# Substitutions in a minibinder against a HEPN domain-containing protein

The binder covers a mostly helical surface of a HEPN domain-containing protein from Pseudomonadota. Aromatic and aliphatic side chains make up much of this surface, with basic residues and exposed backbone alongside. The 79-residue minibinder meets it with three helices. All structures and binding effects described here are computed predictions, not measurements.

Target sequence: MDQRIQELAIKAREHWEKWLPRKTKELKDAGQFYAALHIVAVYTQAKIDEFIAKGYDKHKAEELALPLYILLEPEIQSPPPILH

Starting binder sequence: EEEEEEEEEEKEEEEEELEEQASELQEELTRKIKELMRRDGGGDLEDVIEAIARKYGKVAKRLERVMDRLEELEEELND

A model of the two together, with the target as the first chain:
């Protein structure tokens, strides 16, 4: 049962560590990183189930749901240490 | 050295225990998350993350420690 949620959490971890390093650092500093990954995985799975109920196949449902919570826009292509 | 081999066996045993703890913590979080989703109608994602940190921060921090240790063990055991 939790396998789908775990897979989604892994996708979120990989994406956030690579493309959202500030969000990742902030959450890890607060001790909330893995909880946040789990939260977005649960939200995304619920959205996938909603799309399937509306008639989308599984691949399309995932394409629609993943960008909502997991595949977020990258923060910056360059290192962020030049912040003021 | 014999000390290194005993250390790896202890790490493998620790990994198994932590995987069970992680599963239990994740199931508890799932229940709490679903309660918040129903109650608040799914509000903004950032608000839900903040609510979990505020109301269930000990569970979240314990999960963090367990997952961090699991990552360390997996790398050490994979060489």
């Amino acid at each position: 049962m939790d396998q789908r949620i775990q897979e989604l959490a892994i996708k979120a971890r990989e994406h956030w560590e690579k493309w959202l390093p500030r969000k990742t650092k902030e959450l890890k500093d607060a001790g909330q990183f893995y909880a946040a990954l789990h939260i977005v995985a649960v939200y995304t799975q619920a959205k996938i189930d909603e799309f399937i109920a509306k008639g989308y196949d599984k691949h399309k449902a995932e394409e629609l749901a993943l960008p909502l919570y997991i595949l977020l826009e990258p923060e910056i292509q360059s290192p962020p240490p030049i912040l003021h | 050295e014999e000390e290194e081999e005993e250390e790896e066996e202890e790490k493998e045993e620790e990994e198994e225990e932590l995987e069970e703890q992680a599963s239990e913590l994740q199931e508890e979080l799932t229940r709490k998350i679903k309660e918040l989703m129903r109650r608040d109608g799914g509000g903004d994602l950032e608000d839900v993350i903040e609510a979990i940190a505020r109301k269930y921060g000990k569970v979240a921090k314990r999960l963090e420690r367990v997952m961090d240790r699991l990552e360390e063990l997996e790398e050490e055991l994979n060489d």

Substitutions are always in the binder. Each design is made from and compared with the current lead, initially the starting binder.

## 1. Ile33Phe/Ala60His/Glu71Met

Ile33Phe/Ala60His/Glu71Met is far inferior to the starting binder by the score. The model cannot place it reliably, so its contacts are unknown. In the lead, the binder's Ile33, in helix 1, rests against target His38, Ile39, Val42 and Tyr43, where a phenyl ring may fit poorly. In helix 3, histidine adds bulk near target Ala35, and methionine cannot reproduce Glu71's hydrogen bond to target Tyr34.

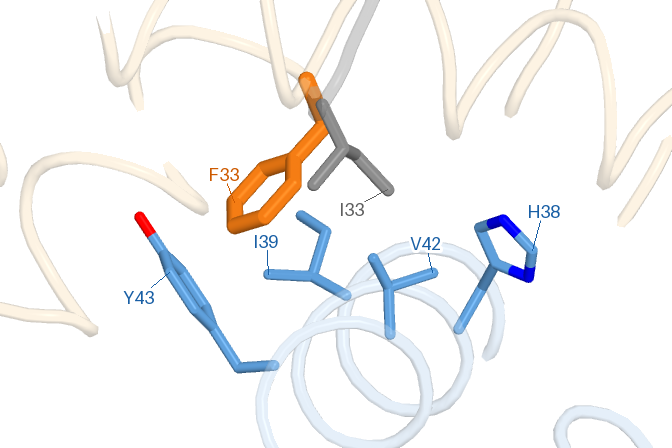
Ile33Phe is shown with target His38, Ile39, Val42 and Tyr43, with the old side chain gray, the new one orange and target residues blue. Only one of the repeated predictions is pictured each time, with dashes for its possible hydrogen bonds; the discussion ignores those that don't recur across predictions.

## 2. Ile33Lys/Gly57Pro/Glu64Val

Ile33Lys/Gly57Pro/Glu64Val underperforms badly in silico and yields no dependable complex. Lysine would bring a charge into the largely nonpolar site of the binder's Ile33. Valine lacks the carboxylate of Glu64, the helix 3 residue that hydrogen-bonds to the backbone of target Phe33 and Tyr34. Either could be costly, whereas the binder's Gly57 has no stable contact to lose.

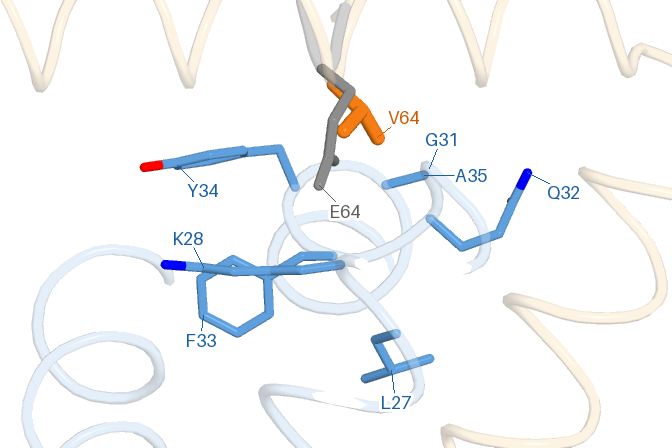
Glu64Val is overlaid on the earlier pose, near target Gly31, Phe33 and Tyr34.

## 3. Lys61Ser/Leu63Ala/Glu64Asn

By the model, Lys61Ser/Leu63Ala/Glu64Asn is less likely to bind. In helix 3, Asn64 keeps the hydrogen bonds to the target backbone, and Ser61, like the lysine, only grazes the surface. Ala63, however, loses the leucine's contact with target Tyr34. Reduced cover of that ring is a plausible cause, though not an isolated one.

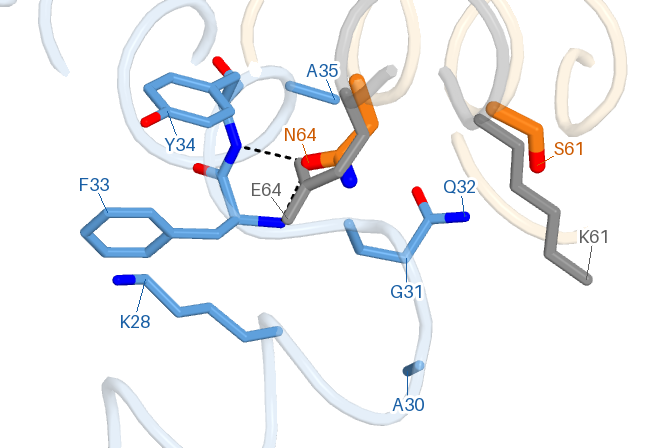
Glu64Asn and Lys61Ser appear with target Gly31, Gln32, Phe33 and Tyr34.

## 4. Gly42His/Leu45Ala/Glu71Asp

Gly42His/Leu45Ala/Glu71Asp outperforms the starting binder in silico and becomes the current lead. Asp71 keeps the hydrogen bond to target Tyr34 and adds a salt bridge to target Arg13, suggesting that the shorter side chain positions its charge well. In helix 2, Ala45 trades target Val40 for Tyr43 while staying against Tyr69, and the binder's Val48 gains target Ile39. His42, in the binder's loop, makes only glancing contact. The gain belongs to the set as a whole.

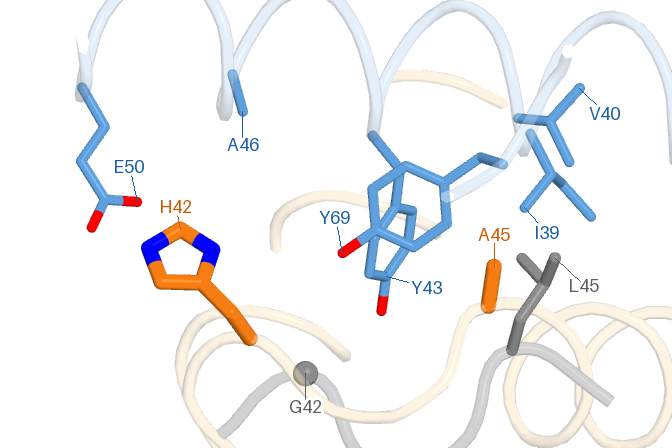
Leu45Ala and Gly42His are drawn with target Val40, Tyr43, Ala46 and Tyr69.

## 5. Gln26Phe/Leu29Tyr/Glu64Asp

With Gln26Phe/Leu29Tyr/Glu64Asp, the design is much less likely to bind, by the model. The new helix 1 rings reach further, Phe26 to target Met1 and Tyr29 to target Ile39, but Phe26 loses its position's backbone hydrogen bond to target His38. Asp64 still bonds to the backbone of target Phe33 and Tyr34 but no longer lies against them. Bulkier rings and a shorter acid may together disturb the fit.

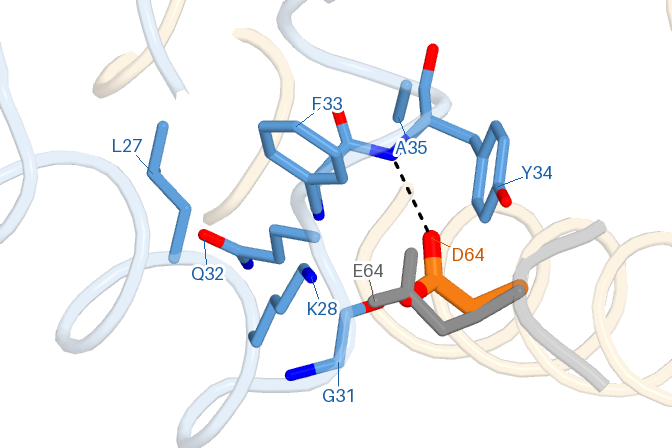
Glu64Asp is shown beside target Gly31, Gln32, Phe33 and Tyr34.

## 6. Thr30Leu/Val48Ile/Leu63His

Thr30Leu/Val48Ile/Leu63His is markedly inferior by the score, and its placement is uncertain. Leucine removes the helix 1 hydroxyl that hydrogen-bonds to target His38. Isoleucine adds bulk against target Ile39 and Tyr43, while histidine makes the contact with target Tyr34 more polar. Any of these could contribute.

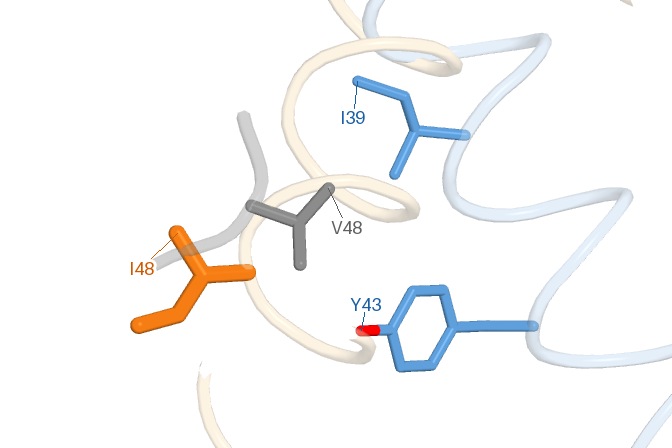
Val48Ile is superimposed on the earlier pose, with target Ile39 and Tyr43.

## 7. Gln26Leu/Ile33Leu/Asp71Ser

Gln26Leu/Ile33Leu/Asp71Ser underperforms the current lead in silico. Leu26 preserves the contacts with target His38 and adds Met1. Leu33 holds target Ile39 and Val42 but loses His38 and Tyr43, which suggests that branching matters even at equal size. The short, neutral Ser71 gives up the salt bridge to target Arg13 and the hydrogen bond to target Tyr34.

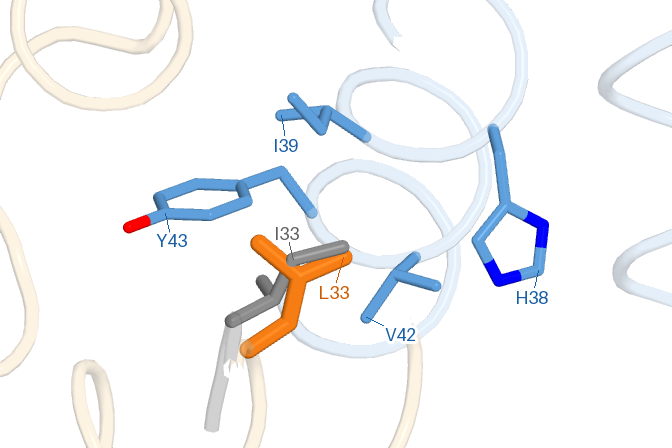
Ile33Leu appears among target His38, Ile39, Val42 and Tyr43.

## 8. Glu46Pro/Ala53Gly/Glu64Ser

The score rates Glu46Pro/Ala53Gly/Glu64Ser inferior. In helix 2, Pro46 removes the salt bridge to target Lys23, and Gly53 only skims target Gln32. Ser64 bonds to the backbone of target Gly31, apparently too short to reach Phe33 and Tyr34. The binder's Ile33 also loses target His38, so the interface thins in several places.

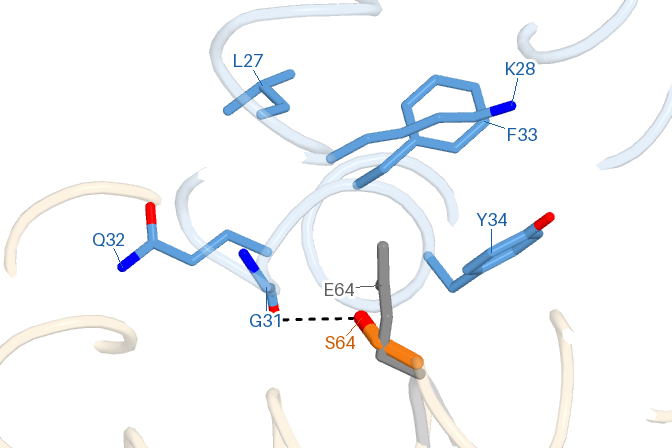
Glu64Ser is drawn with target Gly31, Phe33 and Tyr34.

## 9. Ala53Lys/Ala60Leu/Glu64Tyr

Ala53Lys/Ala60Leu/Glu64Tyr is far less likely to bind, by the model. Lys53 remains against target Gln32, and Leu60 presses on target Ala35. Tyr64 bonds to the backbone of target Lys28 instead of Phe33 and Tyr34, and the binder's Leu63 loses target Tyr34. The combined bulk may displace helix 3, despite new helix 1 contacts with target Val42 and Ala46.

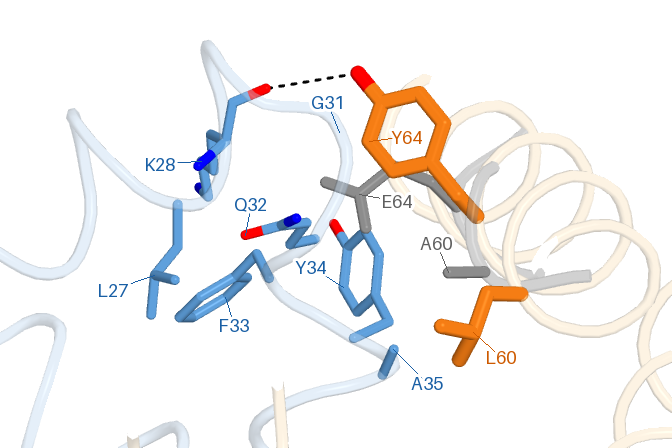
Glu64Tyr and Ala60Leu are shown with target Lys28, Gly31, Tyr34 and Ala35.

## 10. Glu13Arg/Gln26Ala/Gly43Ala

In silico, Glu13Arg/Gln26Ala/Gly43Ala underperforms the current lead. Binder position 13, in helix 1, stays clear of the target. Ala26 retains the backbone hydrogen bond to target His38 but loses the side-chain contact. In the loop, Ala43 loses the glycine's backbone hydrogen bond to target Tyr43, perhaps because that bond needs a conformation more accessible to glycine.

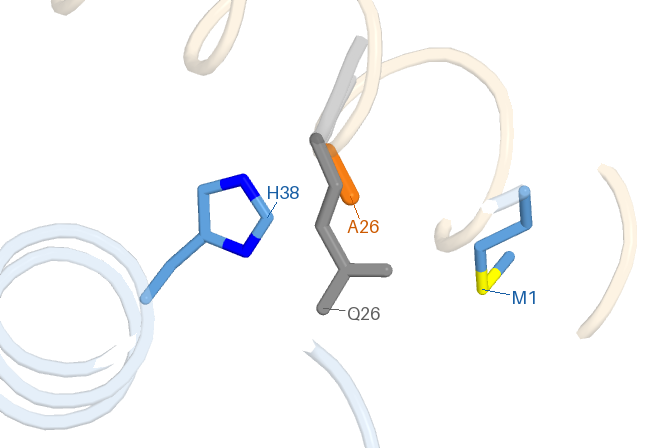
Gln26Ala appears next to target Met1 and His38.

## 11. Thr30Met/Val48Tyr/Leu63Gln

For Thr30Met/Val48Tyr/Leu63Gln the score is greatly inferior, and no reliable binding mode emerges. Methionine cannot replace the threonine hydroxyl at target His38, tyrosine may crowd target Ile39 and Tyr43, and glutamine offers target Tyr34 a polar partner. The pattern resembles design 6, and again the causes cannot be separated.

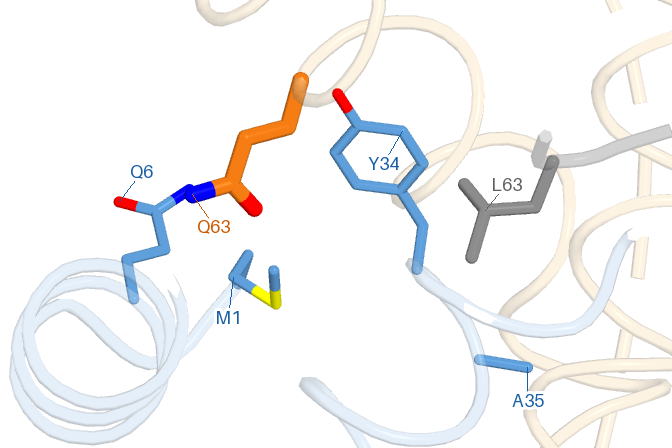
Leu63Gln is laid onto the earlier pose, near target Tyr34 and Ala35.

## 12. Asp44Glu/Leu63Met/Glu64Ile

Asp44Glu/Leu63Met/Glu64Ile underperforms by a wide margin in silico, without a trustworthy pose. Glu44 conserves a loop charge at the fringe of target Tyr43, and Met63 remains hydrophobic. Ile64 is the likeliest suspect: like valine in design 2, it is β-branched and has no polar group for the target backbone.

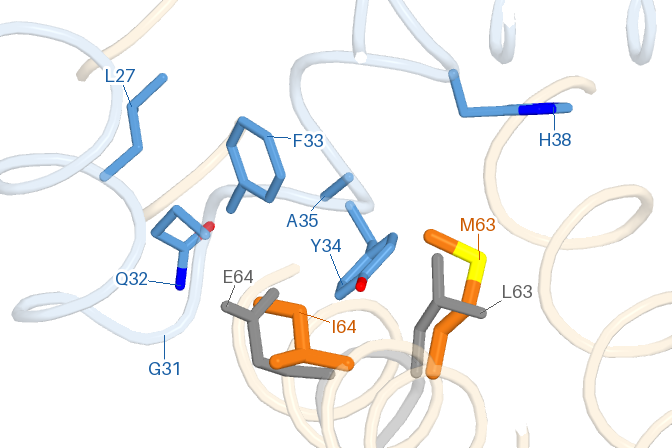
Glu64Ile and Leu63Met are overlaid on the earlier pose, with target Phe33, Tyr34 and Ala35.

## 13. Glu27Phe/Gly43Phe/Met67Val

The model finds Glu27Phe/Gly43Phe/Met67Val much less likely to bind. Phe27, in helix 1, finds no lasting partner. Phe43 merely brushes target Tyr43 and Tyr69 and, like alanine there, loses the backbone hydrogen bond. Val67 still meets target Tyr34, although valine suits helix 3 less well than methionine. The repeated loss points tentatively to the loop glycine.

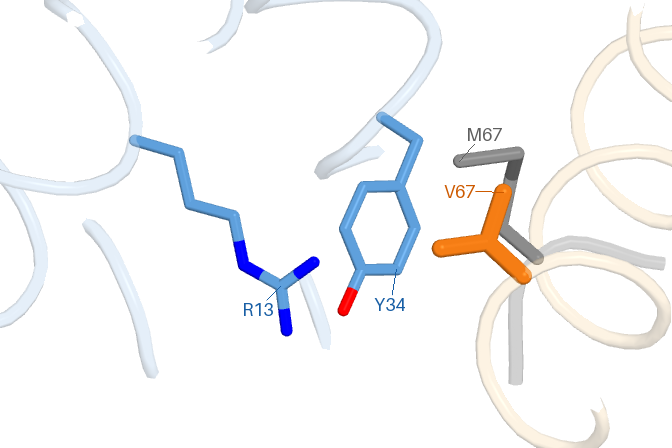
Met67Val is drawn with target Arg13 and Tyr34.

## 14. Ala53Leu/Gly57Pro/Lys61His

Ala53Leu/Gly57Pro/Lys61His is superior by the score and takes over as the current lead. Leu53 extends from target Gln32 to the nonpolar Ile39, and His61 lies against target Gly31 and hydrogen-bonds to its backbone. Pro57 makes no persistent contact but may stiffen the start of helix 3.

The binder's Ala45, Val48 and Ile49 gain target Leu72, Tyr69 and Val40, respectively, while its Ile33 loses target His38 and its Val48 loses target Ile39. Better seating of helix 2 may underlie the shared gain.

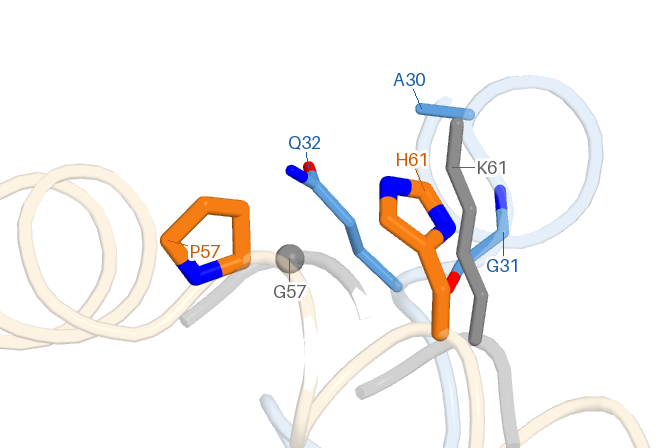
Lys61His and Gly57Pro are shown beside target Ala30, Gly31 and Gln32.

## 15. Ala45Gly/Ile52Arg/Leu63Phe

Ala45Gly/Ile52Arg/Leu63Phe underperforms heavily in silico. Gly45 gives up close contact with target Tyr69 and Leu72, and Arg52 exchanges nonpolar contact with target Ile39 for a hydrogen bond to Tyr43. The binder's Val48 and His61 also lose packing. Phe63 and Leu53 both gain target Ala35, so the weakened hydrophobic face of helix 2 is the more probable cause.

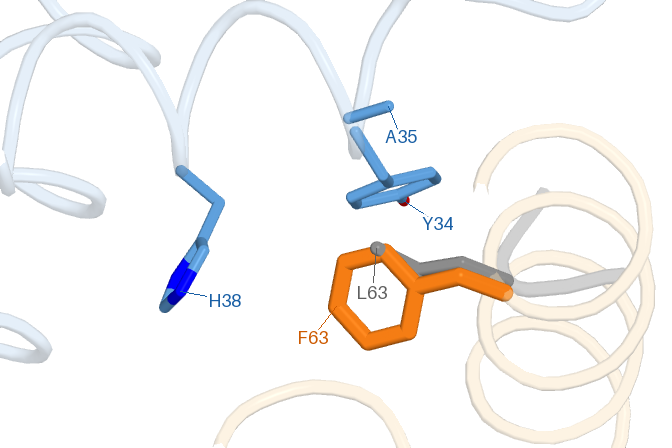
Leu63Phe appears with target Tyr34, Ala35 and His38.

## 16. Gln26Leu/Ile49Lys/Glu64Lys

Gln26Leu/Ile49Lys/Glu64Lys is substantially inferior by the score. Leu26 reproduces the glutamine's contacts. Lys49 shifts from target Val40 to Ile39, carrying a charge onto a nonpolar patch, and helix 2 loses some contact with target Tyr69 and Leu72. Lys64 keeps only target Gly31, without backbone hydrogen bonds. Both lysines are plausible liabilities.

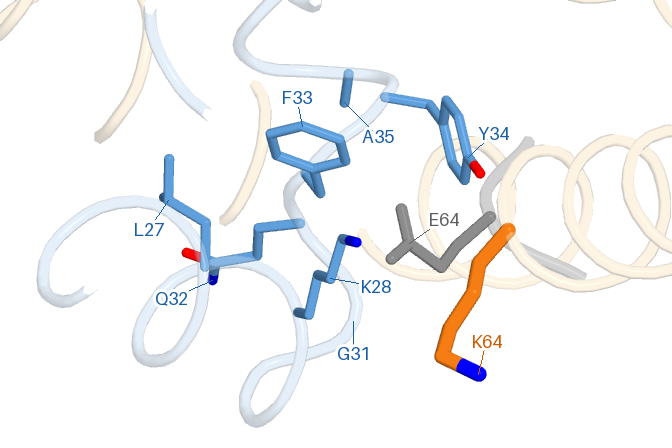
Glu64Lys is drawn with target Gly31, Gln32, Phe33 and Tyr34.

## 17. His61Met/Glu64Tyr/Asp71Gly

By the model, His61Met/Glu64Tyr/Asp71Gly is about as likely to bind as the current lead, which stays in place. Met61 and Tyr64 lose their positions' hydrogen bonds to the target backbone, and Gly71 releases target Arg13 and Tyr34. Unlike in design 9, however, Tyr64 spreads across target Lys28, Gly31, Phe33 and Tyr34. This packing may compensate, though the contacts do not fully explain the tie.

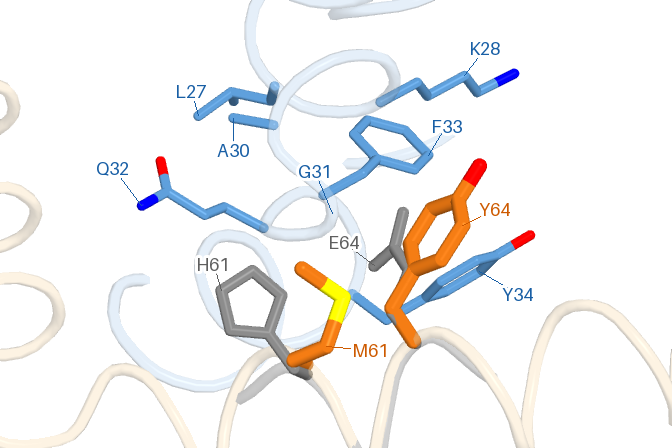
Glu64Tyr and His61Met are shown with target Lys28, Gly31, Phe33 and Tyr34.

## 18. Gln26Ala/Leu36Tyr/Leu63Phe

Gln26Ala/Leu36Tyr/Leu63Phe outperforms the current lead in silico and replaces it. Phe63 spans target Tyr34, Ala35 and His38, while Ala26 keeps only its backbone hydrogen bond to target His38. The smaller residue may leave room for the ring. Tyr36, in helix 1, just grazes target Tyr43.

The binder's Glu64 adds hydrogen bonds to the backbone of target Gln32 and Ala35, and its Met37 gains target Val42, although its Leu29 and His61 lose some packing. Gln26Ala and Leu63Phe each appeared in an inferior design, so their effects probably depend on the accompanying substitutions.

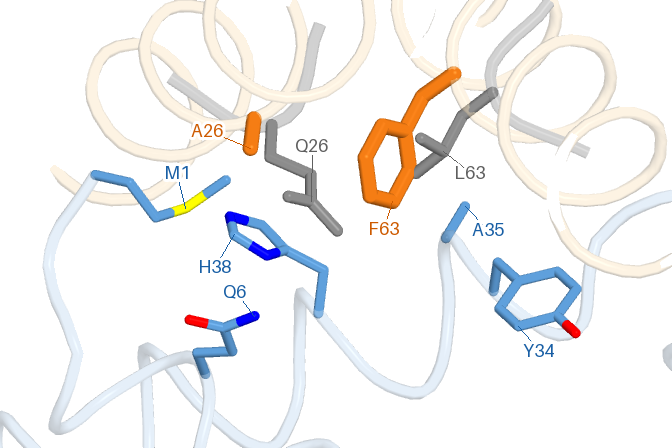
Leu63Phe and Gln26Ala appear with target Met1, Tyr34, Ala35 and His38.

## The final design

Design 18 is the best overall, combining the substitutions of designs 4, 14 and 18. It is far superior to the starting binder by the score, and its interface is predicted with confidence.

Final binder sequence: EEEEEEEEEEKEEEEEELEEQASELAEELTRKIKEYMRRDGHGDAEDVIEAILRKYPKVAHRFERVMDRLDELEEELND

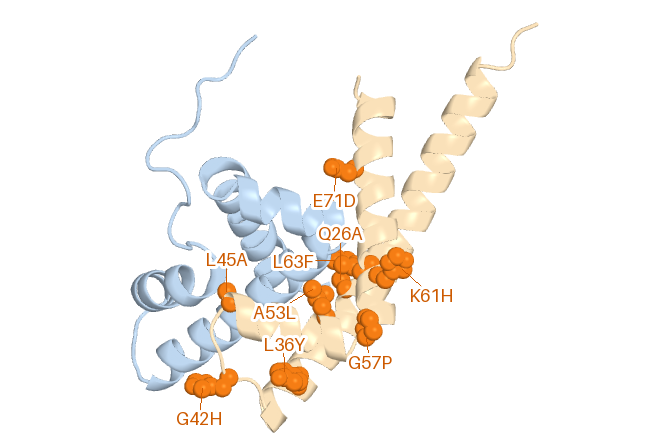
The final complex shows the target in pale blue and the binder in pale orange, with side chains that differ from the start as orange spheres.

## What the predictions favor against this target

Because substitutions came in groups, these preferences are inferences. The predictions favor a nonpolar binder face over target Ala36, Ile39, Val40, Val42, Tyr43 and Tyr69. Ile33 and Met37 supply it from helix 1, and Ala45, Val48, Ile49, Ile52 and Leu53 from helix 2. Target Tyr34 is best covered by large hydrophobic side chains, here the binder's Phe63 and Met67.

Polar groups complete the interface. The binder's Thr30 and the backbone of its Ala26 bond to target His38, and its Glu64 bonds to the target backbone from Gln32 to Ala35. Acids at binder positions 46 and 71 pair with target Lys23 and Arg13. Design 17 suggests that the polar contacts at positions 64 and 71 are not indispensable, at least when a tyrosine at 64 packs broadly.

The predictions argue against positive charge at binder positions 33, 49, 52 and 64, aliphatic β-branched residues at 64, and small or polar residues at 63. They also favor keeping the binder's Thr30, Val48 and loop Gly43, since every design that replaces one of them underperforms in silico.